# Fitting a nanobody to a Mesoplasma oxidoreductase

How can a binder satisfy a site that mixes glycine-rich loops, charged side chains and nonpolar patches? Polar groups need partners to replace the water they lose, while nonpolar surfaces need a close fit. An NAD(P)-dependent oxidoreductase from an unclassified Mesoplasma poses this problem. All structures and outcomes here are computed, and none has been tested experimentally.

Target sequence: MNKQVLVIGANGHLGQMVVQDLLQNNAKVVTLTRKPFKVTNTTDIVGDPKNYDDVKKAATEVDAIISTVGAGSIDELIAIATNVAKVAAEIKVPLIWSAGAGTLIQKDGTRLIDQPQSNFPAPLAAAIFGHAKVKDLFPTIDELNYVFVSPAFTLDLERPEHSFKLEVTDQVLYNKDDESIIGYLTQAKILVYLVDHYQDYLNKQITSVETD

Starting nanobody: QVQLQESGGGLVAAGGSLRLSCAASGNTSRLILMGWYRQAPGKERELVASITSLGRTDYADSVKGRFTISRDNAKNTVYLAMASLKPEDTAVYYCAATNFDFGGLEEPTEEWFLYWGQGTQVTVSS

Computed backbone of the complex, before any changes:
């Protein structure tokens, strides 16, 4: 791809795999990280995504923004999402937002967000309920072009790259073995794929599952 | 689930060395971050060192240069090598781990660790 992409959350596991896949696809990569990223062939900008000016500086001349960011609280995640979305809308580039699976409808008709927060360990609850609030936030931001990307229900660190299916839906996807699972490497490739294909999924929630 | 079991604690003279081990069992293929906390009598529990599955480390300022964290992913084991021990290093040391990807947070809080060991006592005598 002949594009410059900003990655927010690059120091996380998914973020590092996104950066690696972008570089393998001949993208120019800009990162915004609170501590130095130190990966060869990236433009590393040290800053805080809770600071609007830091996001805007990092987004100078990019073609797309991928966020794999996490946060320590729901409020922090919303602050980050607001800044990133407003910058993306202002500079008129797509925002590819890596989210959780909490808003997806399971086979029993329920969602994880239908449970009380106390049913989840604190960091998981922040991610589940925080990303749900981000899903509600994005349609309220004028001129934002985004894709809201939920992974399969199980995201696995050690799975190799696999083929996948990707759908516009609010329903959990299952493979032939009745499992909703995807590896971090396959998920990263989906996020990178969207840099060139986001228009097919514009302003929608999408999700995925690995196939054979 | 994941179970953590510490070993290697004990009594050691000031200036001495000790190596803690923490073996993880269960569904360990997802452990993104492992680390060590310690709690001295009358003190809050504090992070000592952490290490990601990719090998990135972080240390409390009080132990930098004296303690080394390492990780054997094949054995699902994390180690804390402690050198130049001081009486103020006396504490219960807890192994902790999480499978949560904290999305670029470089200093996770204690709440991010989902799994905890029972703790092992380290006592450094004068």
């Amino acid at each position: 791809m002949n594009k410059q992409v900003l990655v927010i959350g690059a120091n996380g596991h998914l973020g590092q795999m996104v950066v690696q896949d972008l570089l393998q696809n001949n993208a120019k990569v800009v990162t915004l990280t609170r501590k130095p990223f130190k990966v060869t062939n990236t433009t590393d900008i040290v800053g805080d995504p809770k600071n609007y000016d830091d996001v805007k500086k990092a987004a100078t001349e990019v073609d797309a923004i991928i966020s794999t960011v996490g946060a320590g609280s729901i409020d922090e995640l919303i602050a980050i999402a607001t800044n990133v979305a407003k910058v993306a809308a202002e500079i008129k580039v797509p925002l590819i937002w890596s989210a959780g699976a909490g808003t997806l409808i399971q086979k029993d008709g329920t969602r994880l967000i239908d449970q009380p927060q106390s049913n989840f360990p604190a960091p998981l609850a922040a991610a589940i309920f925080g990303h749900a609030k981000v899903k509600d936030l994005f349609p309220t931001i004028d001129e934002l072009n985004y894709v809201f990307v939920s992974p399969a229900f199980t995201l696995d660190l050690e799975r190799p790259e696999h083929s996948f299916k990707l759908e516009v839906t609010d329903q959990v996807l299952y493979n032939k073995d009745d499992e909703s699972i995807i590896g971090y490497l396959t998920q990263a490739k989906i996020l990178v794929y969207l840099v060139d294909h986001y228009q097919d999924y514009l302003n929608k929630q999408i999700t995925s599952v690995e196939t054979d | 689930q994941v179970q953590l079991q510490e070993s290697g604690g004990g009594l050691v003279a000031a200036g001495g060395s000790l190596r803690l081990s923490c073996a993880a069992s269960g569904n360990t293929s997802r452990l993104i971050l492992m680390g060590w906390y310690r709690q001295a009598p009358g003190k809050e529990r504090e992070l000592v060192a952490s290490i990601t599955s990719l090998g990135r480390t972080d240390y409390a300022d009080s132990v930098k240069g004296r303690f080394t964290i390492s990780r054997d992913n094949a054995k699902n084991t994390v180690y804390l090598a402690m050198a130049s021990l001081k009486p103020e290093d006396t504490a219960v040391y807890y192994c902790a781990a999480t499978n949560f990807d904290f999305g670029g947070l470089e200093e996770p809080t204690e709440e991010w660790f989902l799994y905890w060991g029972q703790g092992t006592q380290v006592t450094v005598s004068s």

Numbering runs sequentially along each chain, without an antibody scheme. Substitutions are always in the nanobody, and each mutant is built from and compared with the current lead, initially the starting design.

## R30W, L54N, R56T and D101S

Arg30 in CDR1 forms a salt bridge with target Asp156. In CDR2, Leu54 rests against target His13 and Arg56 hydrogen-bonds to target Asn11. Asp101 in CDR3 hydrogen-bonds to the target backbone at His13 and Leu14. What does replacing all four do?

Prediction: The mutant is a poorer predicted binder. It cannot be placed reliably, and no single substitution can be blamed.

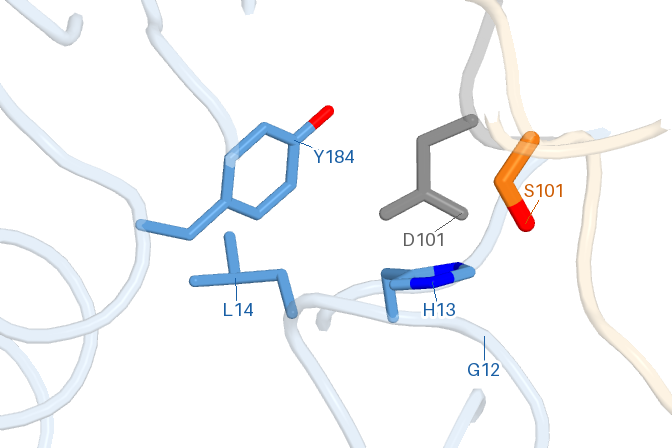
D101S overlaid on the earlier pose near target His13, Leu14 and Tyr184, with the old side chain gray, the new one orange and the target blue. Throughout, dashed lines are the polar contacts of just the one model drawn; the text counts only contacts that most of the models share.

## D101Y

Besides bonding to backbone, Asp101 lies against target His13 and Tyr184. How does tyrosine compare?

Prediction: Tyrosine makes a poorer predicted binder, of uncertain placement. A compact carboxylate probably suits backbone NH groups better than a bulky ring does.

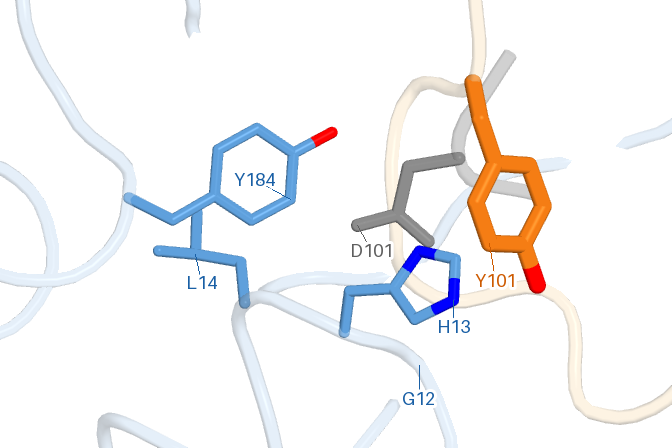
D101Y beside target Gly12, His13, Leu14 and Tyr184.

## F102G

Phe102 in CDR3 only grazes target Gly70. What happens without its side chain?

Prediction: This is a better predicted binder and becomes the current lead. Gly102 makes a backbone-to-backbone hydrogen bond with target Gly70, perhaps because the loop can approach more closely. Binder Ser29 gains hydrogen bonds to target Asp156 and Leu157, while binder Asp101 loses its packing against target Tyr184.

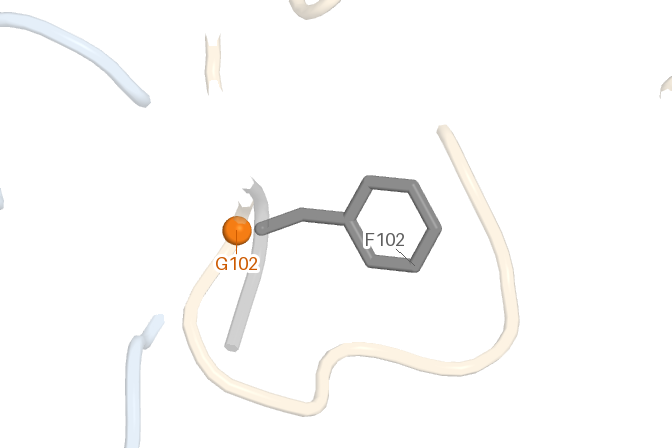
F102G, with no target residue near enough to draw.

## I32P

Ile32 in CDR1 nestles against target His13, Leu157 and Tyr184. How does proline fare?

Prediction: A far poorer predicted binder results, with no dependable pose. Proline probably fills this space less well and constrains the backbone.

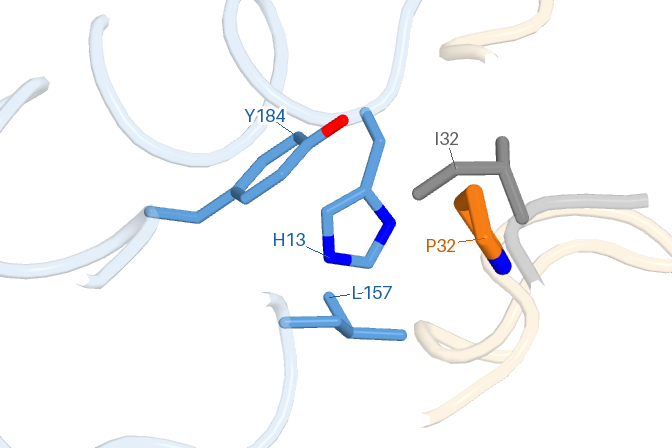
I32P among target His13, Leu157 and Tyr184.

## S53G, L105A and W112F

Ser53 in CDR2 hydrogen-bonds to target His13. In CDR3, Leu105 brushes target Arg34 and Gly70, and Trp112 leans on target Pro123. What follows from shrinking all three?

Prediction: The mutant is a far poorer predicted binder. Its pose is unresolved, so the loss could involve hydrogen bonding, packing or both.

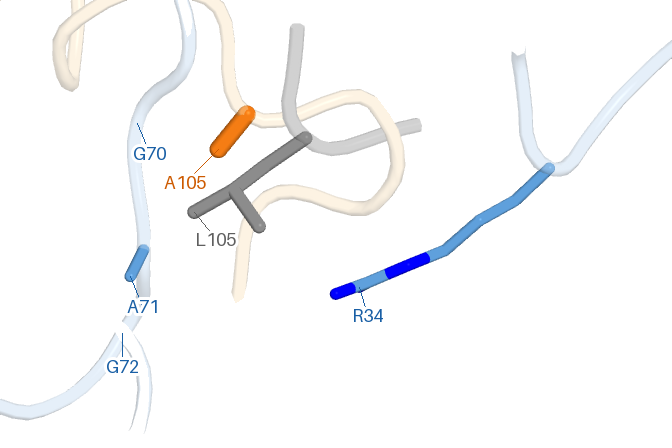
L105A near target Arg34, Gly70, Ala71 and Gly72.

## S29E, G103D and L105I

Ser29 in CDR1 hydrogen-bonds to target Asp156 and Leu157. Gly103 in CDR3 skims target Gly9, Gly12 and Thr68 through Gly70, while Leu105 makes only light contact. What do two acids and an isoleucine bring?

Prediction: They give a far poorer predicted binder that lacks a settled placement. Glu29 may repel target Asp156 and Glu158, or Asp103 may crowd the target loops.

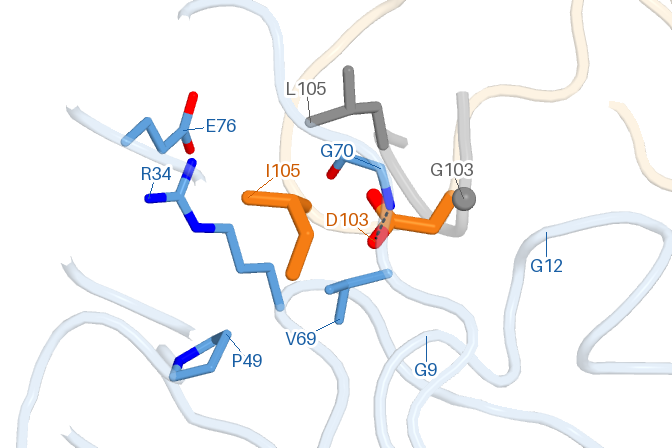
G103D and L105I near target Gly9, Gly12, Arg34 and Gly70.

## S29D, L54F, D58L and D101E

Ser29 bonds to target Asp156, Leu54 meets target His13 and Gln16, and Asp101 bonds to the backbone of that histidine. Asp58 in CDR2 has no consistent partner. How does this combination compare?

Prediction: It is a far poorer predicted binder, and its contacts are uncertain. Charge repulsion at 29 and excess length at 101 are possible causes.

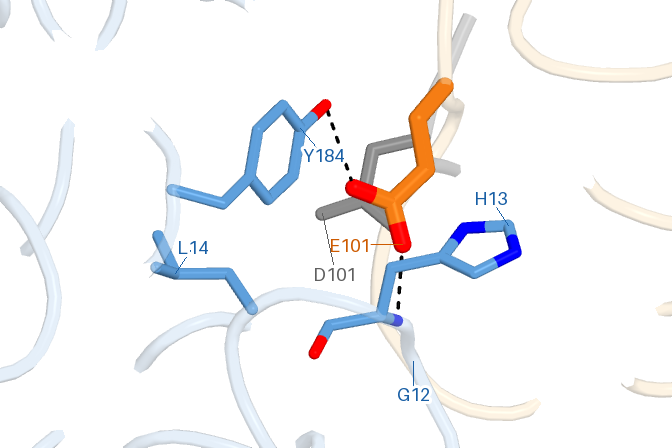
D101E beside target Gly12, His13, Leu14 and Tyr184.

## S53G

Ser53 touches target Leu157 as well as bonding to target His13. What does glycine do on its own?

Prediction: This substitution alone yields a far poorer predicted binder, without a trustworthy pose. The serine's hydrogen bond probably matters, although added flexibility could also contribute.

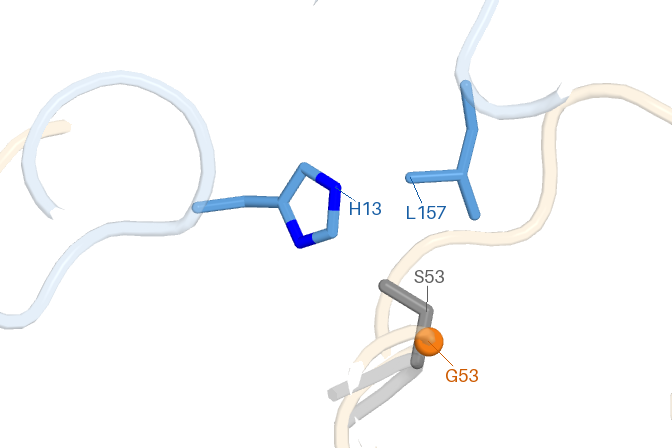
S53G next to target His13 and Leu157.

## R30M, L54V, L105Q and E107L

Arg30 now contacts target Thr154, Leu54 meets target His13 and Gln16, and Leu105 grazes target Arg34 and Gly70. Glu107 in CDR3 forms a salt bridge with target Lys35. What comes of changing them together?

Prediction: The result is a far poorer predicted binder with no clear placement. Leucine cannot keep the salt bridge, but that effect is not isolated.

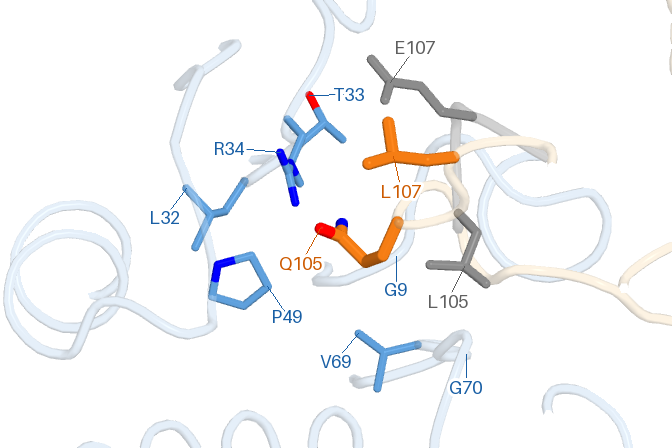
L105Q and E107L near target Thr33, Arg34 and Gly70.

## S29N, F100D, G103L and L114M

Ser29 bonds to target Asp156 and Leu157. In CDR3, Phe100 covers target Pro123 and Leu124, Gly103 skims the target's glycine-rich loops, and Leu114 meets target Pro121. How does this mutant fare?

Prediction: It is a far poorer predicted binder and cannot be positioned with confidence. Charge against a nonpolar patch at 100, or bulk at 103, may be responsible.

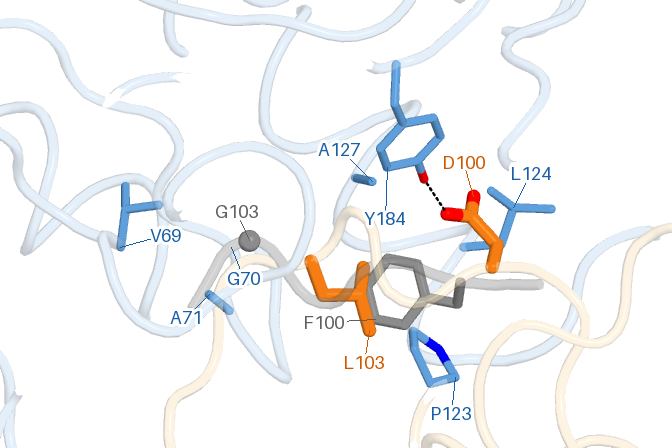
G103L and F100D near target Val69, Gly70, Pro123 and Leu124.

## S53R, L54I and G104A

Ser53 and Leu54 both engage target His13, while Gly104 in CDR3 lightly touches target Asn11, Gly12 and Arg34. What is the effect of reshaping these positions?

Prediction: A far poorer predicted binder emerges, its pose undetermined. Losing Ser53 is a plausible cause, given S53G.

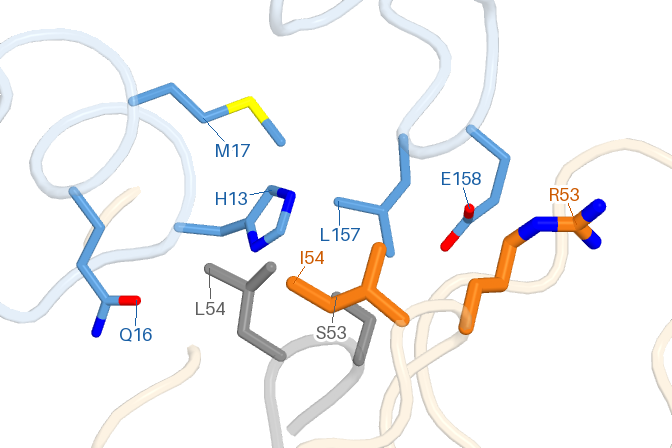
S53R and L54I near target His13, Gln16 and Leu157.

## D101E, G103S and L114K

Asp101 bonds to the backbone of target His13, Gly103 brushes target Gly12 and Gly70, and Leu114 rests on target Pro121. What do longer side chains do?

Prediction: Together they make a far poorer predicted binder. No reliable pose emerges, though crowding at 101 or 103 is conceivable.

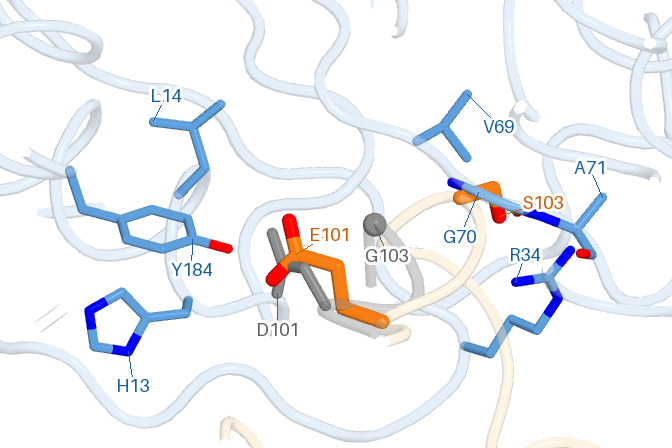
D101E and G103S overlaid on the earlier pose near target His13, Leu14 and Gly70.

## R56N, F100L and G102E

Arg56 bonds to target Asn11, Phe100 covers target Pro123 and Leu124, and Gly102 bonds to target Gly70. What happens when all three change?

Prediction: The mutant is a better predicted binder and takes over as the current lead. Leu100 keeps the nonpolar contacts, while Asn56 and Glu102 merely graze target Gln16 and Gly70, respectively. These contacts do not explain the gain.

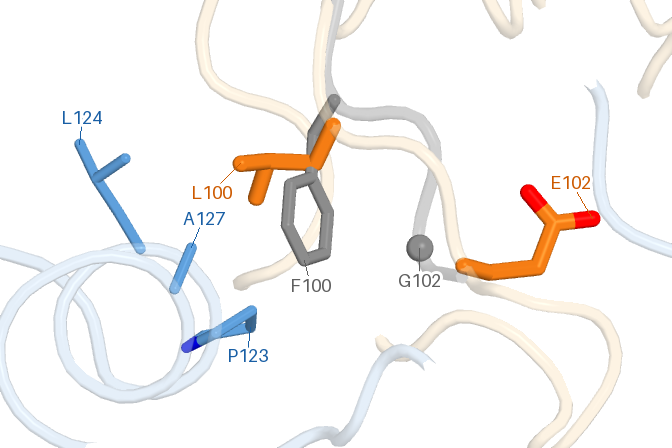
F100L and G102E with target Pro123, Leu124 and Ala127.

## R30G

Arg30 lies against target Thr154. What does removing its side chain do?

Prediction: Glycine gives a better predicted binder and is carried forward. It brushes target Leu155 and Leu157, and binder Glu106 gains contact with target Lys35. CDR1 may settle more easily without the long side chain.

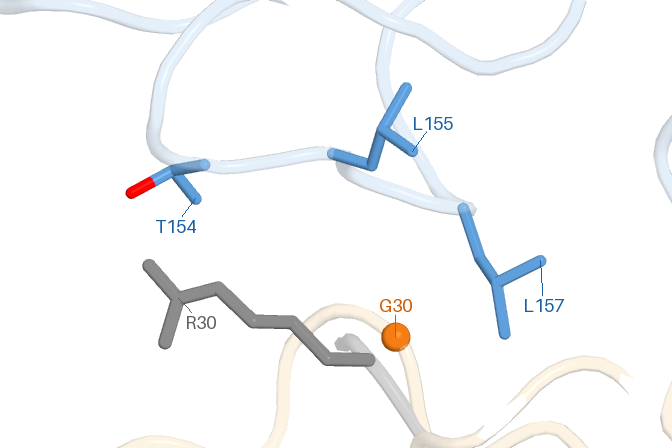
R30G beside target Thr154, Leu155 and Leu157.

## I32P alongside Gly30

Ile32 still contacts target His13, Leu157 and Tyr184. How does proline fare in this altered background?

Prediction: The mutant is a poorer predicted binder. Pro32 only skims target Leu157 and Tyr184, suggesting that the lost packing outweighs a contact gained between binder Leu114 and target Pro121.

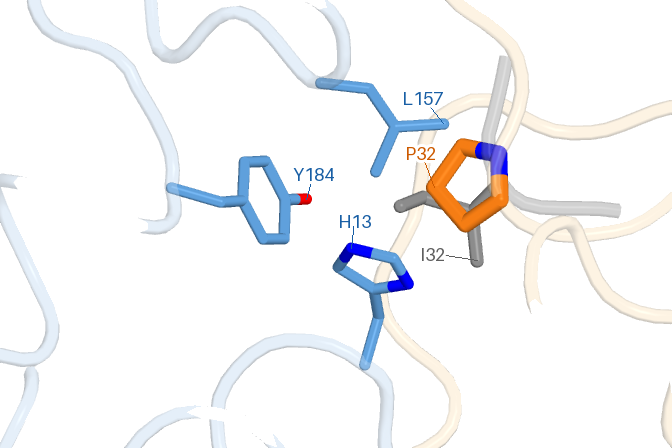
I32P with target His13, Leu157 and Tyr184.

## S29V, N56Y, E102G and E107D

Ser29 now rests against target Asp156, Asn56 and Glu102 graze target Gln16 and Gly70, and Glu107 pairs with target Lys35. How does this set compare?

Prediction: A better predicted binder results and becomes the current lead. Val29 contacts target Thr154 and Asp156 and shares a backbone hydrogen bond with target Leu157. Tyr56 lies against target Gln16 and hydrogen-bonds to it. Gly102 makes light contacts and Asp107 no steady ones, while the backbone of binder Glu106 gains a bond to target Lys35. The additions plausibly outweigh the lost salt bridge.

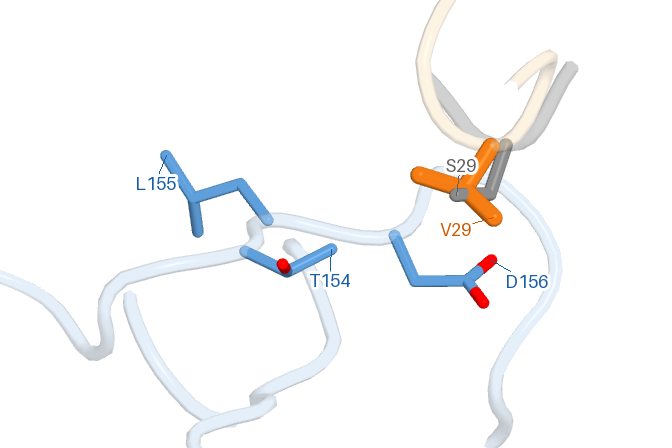
S29V beside target Thr154, Leu155 and Asp156.

## S53G, E106D and W112F

Ser53 bonds to target His13. Glu106 in CDR3 hydrogen-bonds to target Asn11 and the target backbone at Arg34 and Lys35. Trp112 covers target Ala71, Gly72 and Pro123. What do smaller residues do?

Prediction: They produce a far poorer predicted binder. Gly53 loses the histidine bond and Asp106 reaches only target Lys35, whereas Phe112 keeps its partners. Binder Gly103 also loses its backbone bond to target Gly70. The thinner hydrogen-bond network is a likely cause.

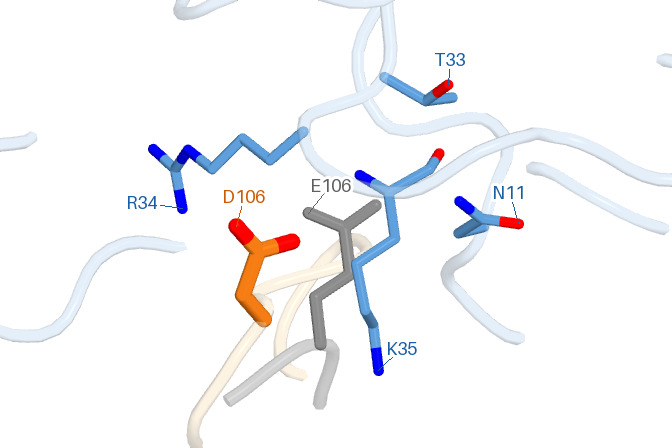
E106D near target Asn11, Thr33, Arg34 and Lys35.

## What the predictions favor

The best design carries S29V, R30G, R56Y, F100L, F102G and E107D. It is a far better predicted binder than the start, with a confidently modelled interface.

Final sequence: QVQLQESGGGLVAAGGSLRLSCAASGNTVGLILMGWYRQAPGKERELVASITSLGYTDYADSVKGRFTISRDNAKNTVYLAMASLKPEDTAVYYCAATNLDGGGLEDPTEEWFLYWGQGTQVTVSS

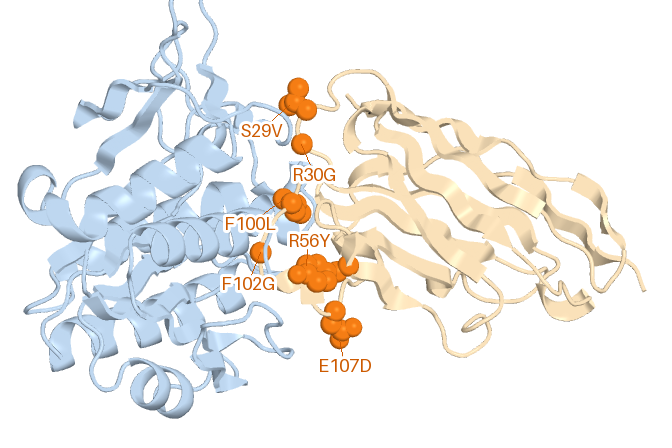
The final complex, with the target pale blue, the binder pale orange and side chains that differ from the start as orange spheres.

The predictions favor polar side chains of the appropriate reach: Ser53 for target His13, Asp101 for the target backbone at His13 and Leu14, and probably Glu106 for target Asn11, Arg34 and Lys35. Nonpolar packing surrounds them, with Ile32 and Leu54 beside target His13, and Leu100, Trp112 and Leu114 around target Pro123 and Leu124. Val29 and Tyr56 add contacts, though neither is tested alone.

Glycine is favored over the original bulky residues at binder positions 30 and 102, although glutamate at 102 also appears in an improved mutant. The predictions argue against proline at 32, glycine at 53 and tyrosine at 101. On the weaker evidence of combined substitutions, they also discourage other replacements of Asp101, a side chain at 103, a shorter acid at 106, and acids at 29 or 100.